# Reshaping a nanobody against a cytochrome c domain

The target is a cytochrome c domain-containing protein from Acidobacteriota.

Target sequence: MPALILLATAAAAQQRQPQRIGQALYRDNCVVCHDIDKPQSKKLGPGFYQLFKRDKMPLSSMKPNREYIKVRVKFGGPLMPAFRQWLSDAEIDTLIDYIQSK

Starting nanobody, numbered sequentially like the target: QVQLQESGGGLVQPGGSLRLSCAASGFTSSIDAMGWFRQAPGKEREFVAASLHAGYFTNYADSVKGRFTISTDNAKNTVYLQMNSLNSGDTAVYYCAAARRVGGPFDDPSGYDYWGQGTQVTVSS

Co-folded model of the target and the binder:
Amino acid sequence: MPALILLATAAAAQQRQPQRIGQALYRDNCVVCHDIDKPQSKKLGPGFYQLFKRDKMPLSSMKPNREYIKVRVKFGGPLMPAFRQWLSDAEIDTLIDYIQSK
Amino acid sequence: QVQLQESGGGLVQPGGSLRLSCAASGFTSSIDAMGWFRQAPGKEREFVAASLHAGYFTNYADSVKGRFTISTDNAKNTVYLQMNSLNSGDTAVYYCAAARRVGGPFDDPSGYDYWGQGTQVTVSS
Repeated sequence: MPALILLATAAAAQQRQPQRIGQALYRDNCVVCHDIDKPQSKKLGPGFYQLFKRDKMPLSSMKPNREYIKVRVKFGGPLMPAFRQWLSDAEIDTLIDYIQSK
Repeated sequence: QVQLQESGGGLVQPGGSLRLSCAASGFTSSIDAMGWFRQAPGKEREFVAASLHAGYFTNYADSVKGRFTISTDNAKNTVYLQMNSLNSGDTAVYYCAAARRVGGPFDDPSGYDYWGQGTQVTVSS
């Protein structure tokens, strides 16, 4: 069934393009301070290993929250740069999608 | 000399509404986090609501979601708490809190550097 196989591979490729963009955004902007694939992180920022499967965000008692993460990326914090002038809202959403896929 | 002054507390019947205000003075730059906490007699101070970056992000304790609304007026350096559908569990002293930068947990007192004196809210039959 070659046509069915080709359709499945094309659909999978289309579904992964935003994830590849998000991975590149993470590598270029986040990885220096944030581990994503290590259960325990020793970097300056909190690790994101399975962040959206946790009961709580690293710095609050609330459950994982995309809008809060977006605010932290846009505005930064005392030790985290603000990215609102360098990343668009769409790029930040794609970055958060990548974090959520892990 | 940073100061926060709450107002708008009082006595209200169950199901009623109140609007609290917190005026901030003495800040030379923007305030990145403002929050409301409350403390009933014999209890620990608990989170009620927070507004980060002039309302770009707001969050509420589960016990007040849908009934309370935090808002800001940047021209007046004032944060508000609209409290609707009040019940006896809302009786407490309400405190305004502020942080110049968002650096600590916004839903815990340790995330805030400046505090008001508190305003009493009493819900009674």

Every structure and binding effect described here is predicted, and none has been measured.

## CDR3 and the target's loops

Consider V102Y with P105S, both in the binder's CDR3. Do they raise, lower or preserve predicted binding? They preserve it. V102 only grazes the target, whereas tyrosine packs against target Y68 and R72 and hydrogen-bonds to R72 through its backbone. Serine, like the proline it replaces, hardly reaches target L59. Meanwhile, binder F106 and D107 stop packing on target S60, so gains and losses may cancel. The starting design remains the template, the best design so far, on which each trial builds.

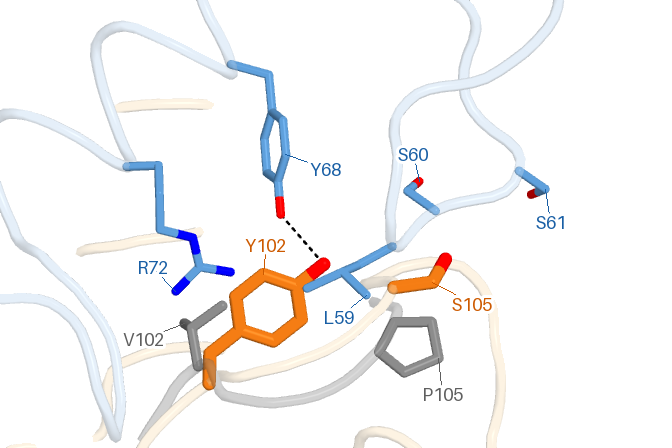
V102Y and P105S near target L59, S60, Y68 and R72, with old side chains gray, new ones orange and target residues blue. In every panel, a dashed line is a polar contact in that particular model; some don't hold up in repeat predictions, and the text doesn't count them.

How would you categorise F106I: affinity-enhancing, affinity-reducing or affinity-neutral? Neutral, by prediction. Isoleucine gives up phenylalanine's contact with target S60 but still packs on M62 and Y68. This suggests that a nonpolar side chain can serve here without being aromatic. The template keeps F106.

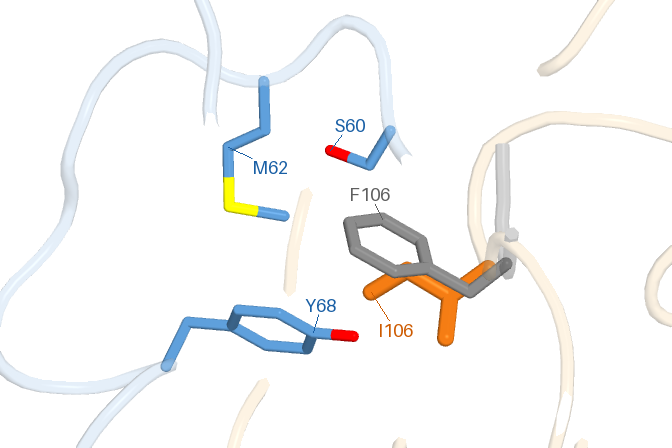
F106I beside target S60, M62 and Y68.

Does R101Y with D107P make this a better binder? No, a worse one is predicted, and both are dropped. In the template, R101 skims target G77 and P78, while D107 packs on S60 and hydrogen-bonds to the side chain and backbone of S61. Proline cannot make those bonds and constrains the loop, but the variant has no reliable pose, and either mutation could be responsible.

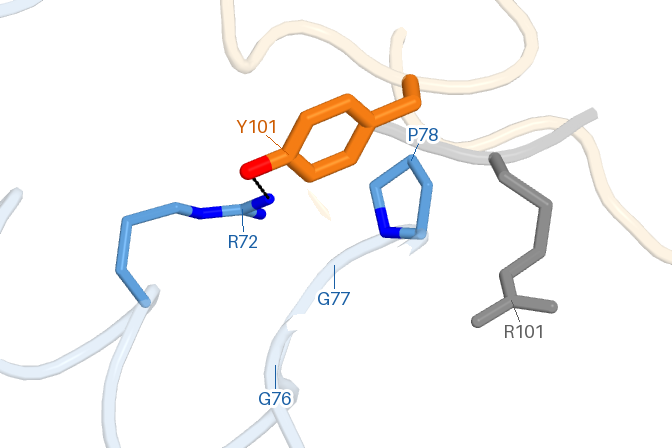
R101Y near target R72, G76, G77 and P78.

Would G104W with D107L hurt how the binder sticks? No, the pair is predicted to help. Glycine makes no lasting contact, but tryptophan spreads across target L59, R72, G77, P78 and M80 and hydrogen-bonds to the backbone of P78. Its broad ring seems well suited to this largely nonpolar patch, and the backbone of neighbouring binder G103 gains a bond to target R72.

Leucine at 107 trades aspartate's contacts with target S60 and S61 for packing on M62, and binder F106 also leaves S60. This trial cannot divide the credit, and both mutations enter the template.

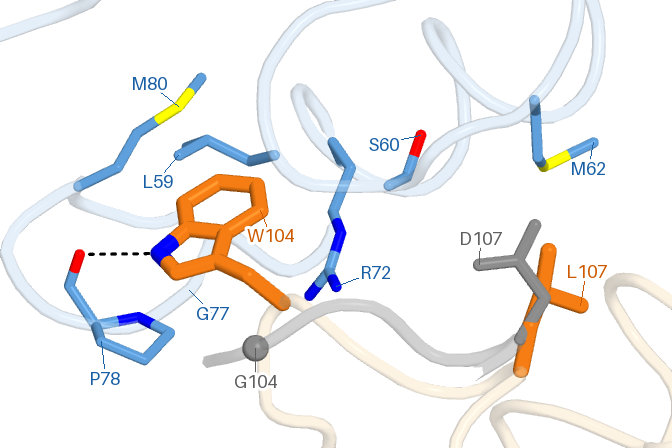
G104W and D107L among target L59, S60, M62, R72, P78 and M80.

Plainly put, does H53L with W104M help or harm? It harms predicted binding severely. H53, in CDR2, rests against target F75, and W104 covers the patch around P78 and M80. Both replacements are hydrophobic, but neither offers a flat ring, which may matter at either site. No convincing pose emerges to show which, and the template stands.

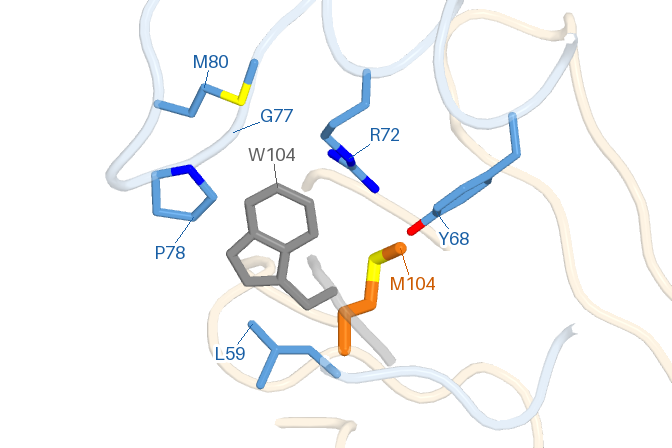
W104M near target L59, R72, P78 and M80.

Can you say whether P105E with L107H tends to improve or spoil binding? It is predicted to improve it. Proline barely reaches target L59, whereas glutamate hydrogen-bonds to both the side chain and backbone of S61, as D107 does in the starting design. A carboxylate is a natural acceptor for a serine's hydroxyl and backbone NH. Histidine keeps leucine's packing on target M62.

The loop also seems to settle differently: the backbone of binder W104 gains bonds to target Y68 and R72, while that of V102 loses its bond to R72. Both mutations are carried forward.

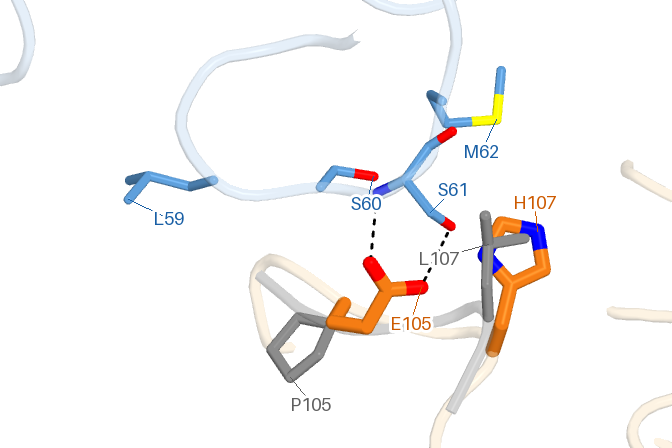
P105E and L107H beside target L59, S60, S61 and M62.

## The interface around target M62 and Y68

Consider Y56V in CDR2 with F106Y in CDR3. Do they raise, lower or preserve predicted binding? They lower it sharply. In the template, Y56 lies on target V71 and F75, and F106 on M62 and Y68. One mutation shrinks a side chain and the other adds a polar group, but with no dependable pose, this trial cannot separate their effects. Neither is kept.

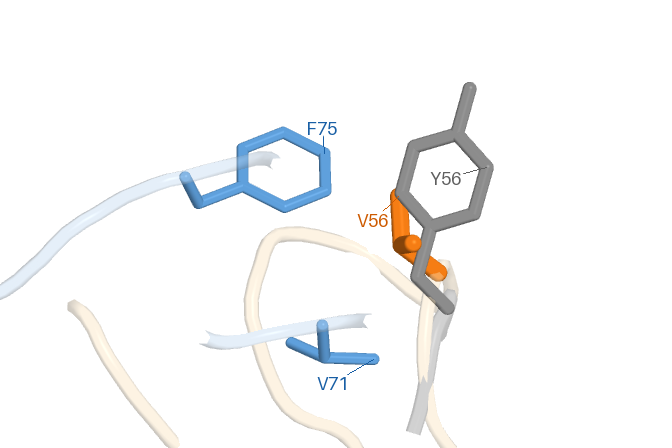
Y56V beside target V71 and F75.

Is F106Y alone affinity-enhancing, affinity-reducing or affinity-neutral? Strongly affinity-reducing, in the model. The ring still packs on target M62 and Y68, but the backbone of binder W104 loses its bond to target R72. Since isoleucine is tolerated in the starting design, the likely trouble is the hydroxyl, which may crowd the site or be buried without a partner. This mutation could account for the previous trial's loss by itself, and F106 stays.

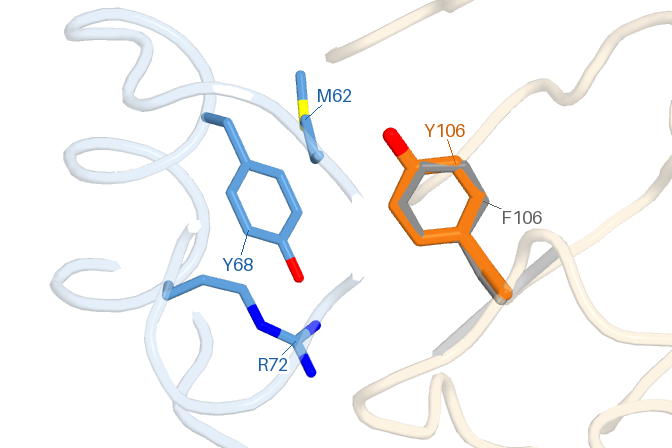
F106Y with target M62, Y68 and R72.

Does F57P make the binder any better? No, it is predicted to be far worse. F57, in CDR2, packs against target M62 and against E67, Y68 and V71 on the adjoining helix. Proline has much less reach and restricts the backbone, so it probably cannot span that surface. The variant finds no trustworthy pose and is set aside.

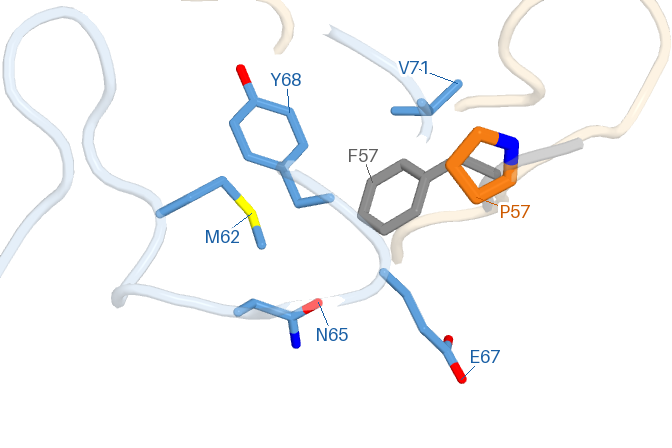
F57P, laid onto the earlier design's pose, near target M62, E67, Y68 and V71.

Would H107Y hurt the binder's hold? Yes, it is predicted to. Tyrosine keeps histidine's packing on target M62 and even adds packing on S61 and a bond to its backbone. However, the backbone of binder W104 loses its bonds to target Y68 and R72, while V102 regains one to R72. The larger ring may shift the loop, making a local gain at its neighbours' expense. The template retains H107.

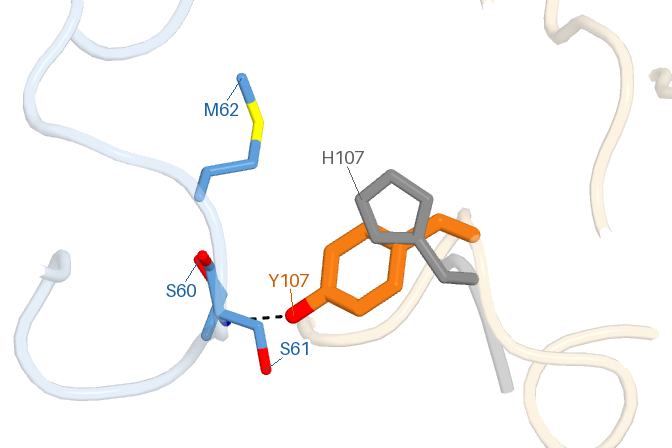
H107Y beside target S60, S61 and M62.

In plain terms, does Y56L with E105M help or harm? It does great harm to predicted binding. Leucine replaces the ring lying on target V71 and F75, and methionine replaces the carboxylate bonded to S61. Methionine is a poor partner for a serine, which makes it a plausible culprit, but the pose is too uncertain to assign blame. Both are discarded.

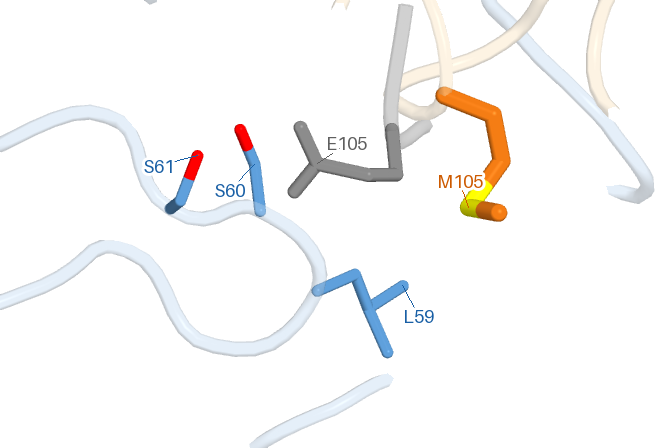
E105M, laid onto the earlier design's pose, near target L59, S60 and S61.

Could you tell me whether W104G tends to improve or spoil binding? It spoils it badly, according to the prediction. All of tryptophan's packing on target L59, R72, G77, P78 and M80 disappears. Glycine's backbone bonds to target S60 and Y68, and binder H53, V102 and G103 find new hydrogen bonds, but G103 loses R72 and E105 loses S61.

This trial isolates the tryptophan. It appears both to cover its own patch and to hold the loop in position, and the rearranged hydrogen bonds do not make up for it. W104 stays.

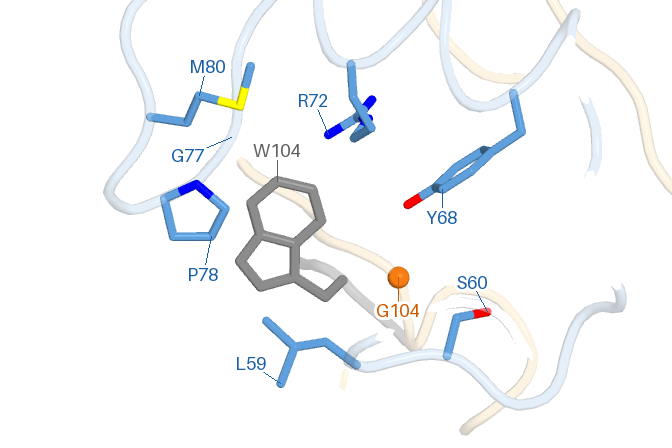
W104G among target L59, S60, Y68, R72, P78 and M80.

## CDR2 and the target's helix

Consider Y56L with F57M. Do they raise, lower or preserve predicted binding? They lower it greatly. Adjacent rings are removed together, Y56 from target V71 and F75, and F57 from M62, E67, Y68 and V71. Aliphatic side chains may cover this face of the helix less well, though no credible pose shows what either one does. The template is unchanged.

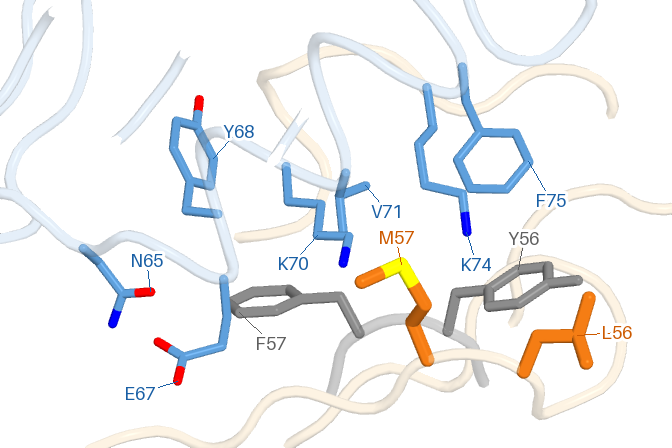
Y56L and F57M along target E67, Y68, V71, K74 and F75.

Where does Y56V alone belong: affinity-enhancing, affinity-reducing or affinity-neutral? It is predicted to be neutral. Valine packs on target V71 and F75 just as tyrosine does, so a small hydrophobic side chain seems sufficient. That points to F106Y in their earlier pairing. It also cautions against blaming Y56L, which is never tried alone. With nothing gained, the template keeps Y56.

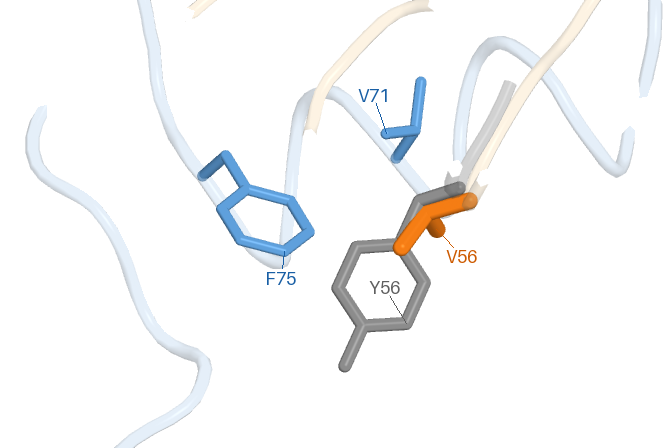
Y56V against target V71 and F75.

Does N59F, in the binder's CDR2, make for a better binder? No, the prediction is for a much worse one. Asparagine only brushes target M62, and the phenylalanine variant cannot be placed with confidence. So light a contact does not explain the loss, although a bulky nonpolar group might disturb nearby binder F57. N59 is retained.

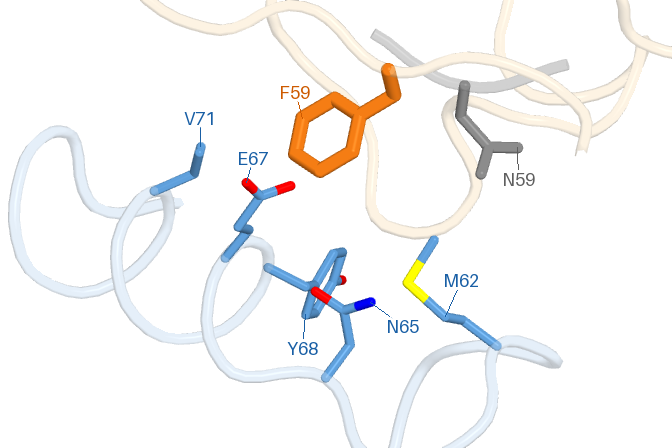
Binder N59F near target M62, N65, E67, Y68 and V71.

Would the binder mutations F57W and N59L hurt its grip? Yes, they are predicted to hurt a great deal. Tryptophan still packs on target E67, Y68 and V71 but misses M62, which phenylalanine reaches. Leucine makes no stable contact where asparagine brushes M62, and the backbone of binder W104 loses its bond to target Y68. Losing touch with M62 may matter, but either mutation could cause the decline, and neither is adopted.

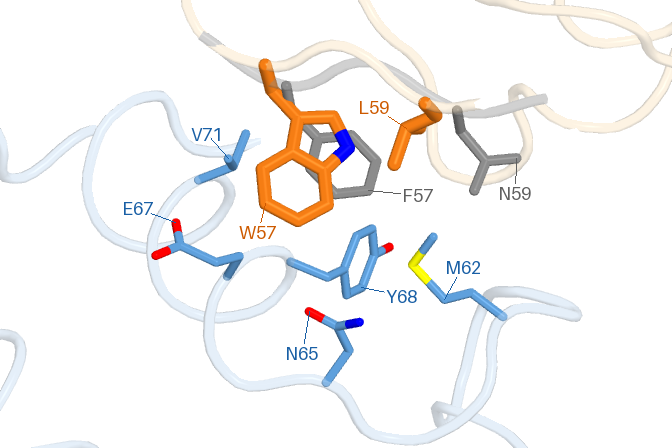
Binder F57W and N59L beside target M62, E67, Y68 and V71.

Simply put, does H53Y help or harm? Neither, as far as the prediction goes. Tyrosine preserves histidine's packing on target F75 and extends to V71. Either ring seems to suit this hydrophobic stretch of helix, and the extra contact brings no evident benefit. H53 remains in the template.

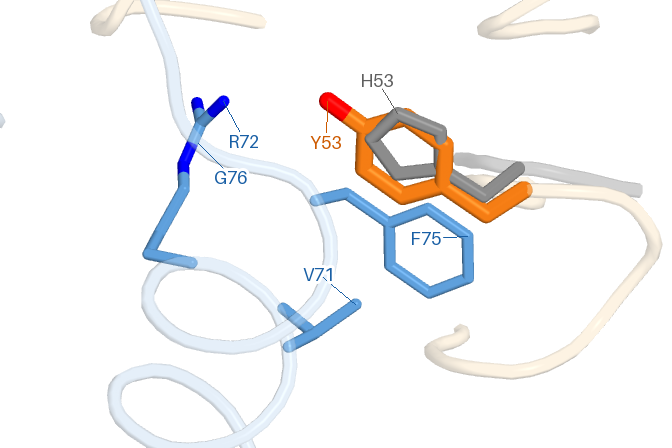
H53Y near target V71, R72, F75 and G76.

## CDR3 beside target R72 and S61

Would you expect V102L to improve or spoil binding? It is predicted to improve it. Valine and leucine both make only glancing contact with target R72 and P78, so the contacts do not explain the gain. Leucine might support the loop's shape better, but that is conjecture. L102 joins the template.

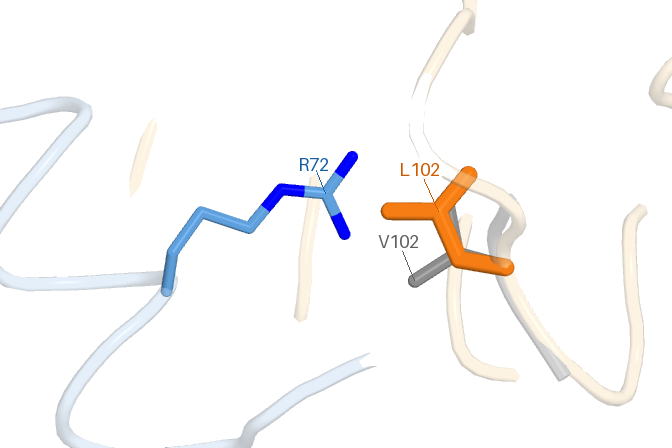
V102L beside target R72.

Consider E105N. Does it raise, lower or preserve predicted binding? It lowers it. Glutamate's bonds to the side chain and backbone of target S61 vanish, and asparagine merely grazes L59. Binder L52 gains packing on target Y68, apparently too little to compensate. Asparagine is shorter and uncharged, which suggests that this position needs reach or a carboxylate, beyond polarity alone. E105 is kept.

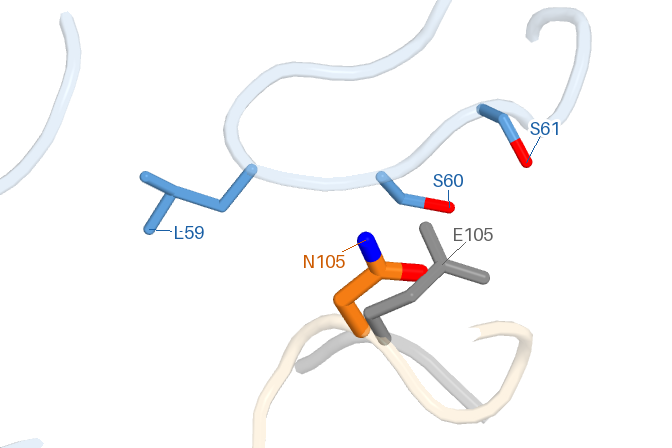
E105N near target L59, S60 and S61.

## What this target wants from a binder

The best design overall carries V102L, G104W, P105E and D107H, all in CDR3. It is predicted to bind far better than the starting nanobody, and its interface is modelled with moderate confidence.

Final sequence: QVQLQESGGGLVQPGGSLRLSCAASGFTSSIDAMGWFRQAPGKEREFVAASLHAGYFTNYADSVKGRFTISTDNAKNTVYLQMNSLNSGDTAVYYCAAARRLGWEFHDPSGYDYWGQGTQVTVSS

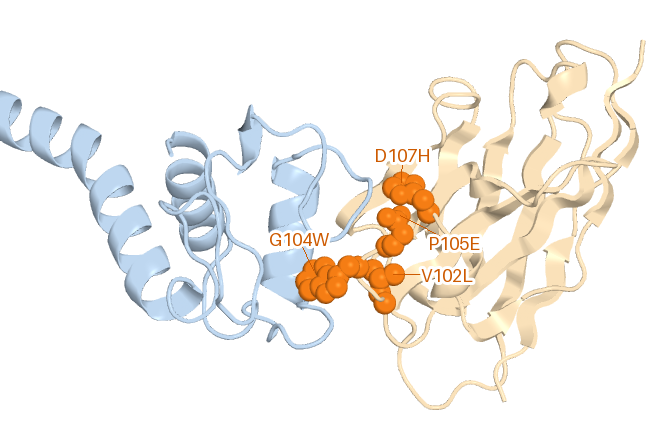
The whole final complex, with the target pale blue, the binder pale orange and side chains that differ from the start shown as orange spheres.

In CDR3, the predictions favor tryptophan at 104, covering target L59, R72, G77, P78 and M80, with the backbones of binder G103 and W104 bonded to target R72 and that of W104 also to Y68. They favor glutamate at 105 to reach target S61, and a nonpolar side chain at 106 against M62 and Y68. Histidine suits 107, where it packs on target M62 and, in the final design, also bonds to S61. Leucine is preferred to valine at 102, for unclear reasons.

In CDR2, they favor keeping F57 across target M62 and the helix, with N59 beside it in the binder. Positions 53 and 56, which meet the helix around target F75, are more forgiving: histidine or tyrosine serves at 53, and tyrosine or valine at 56.

The predictions argue against glycine at 104, asparagine at 105, tyrosine at 106 or 107, proline at 57 and phenylalanine at binder position 59. They also warn against pursuing an extra contact that costs W104 its packing or its backbone bonds.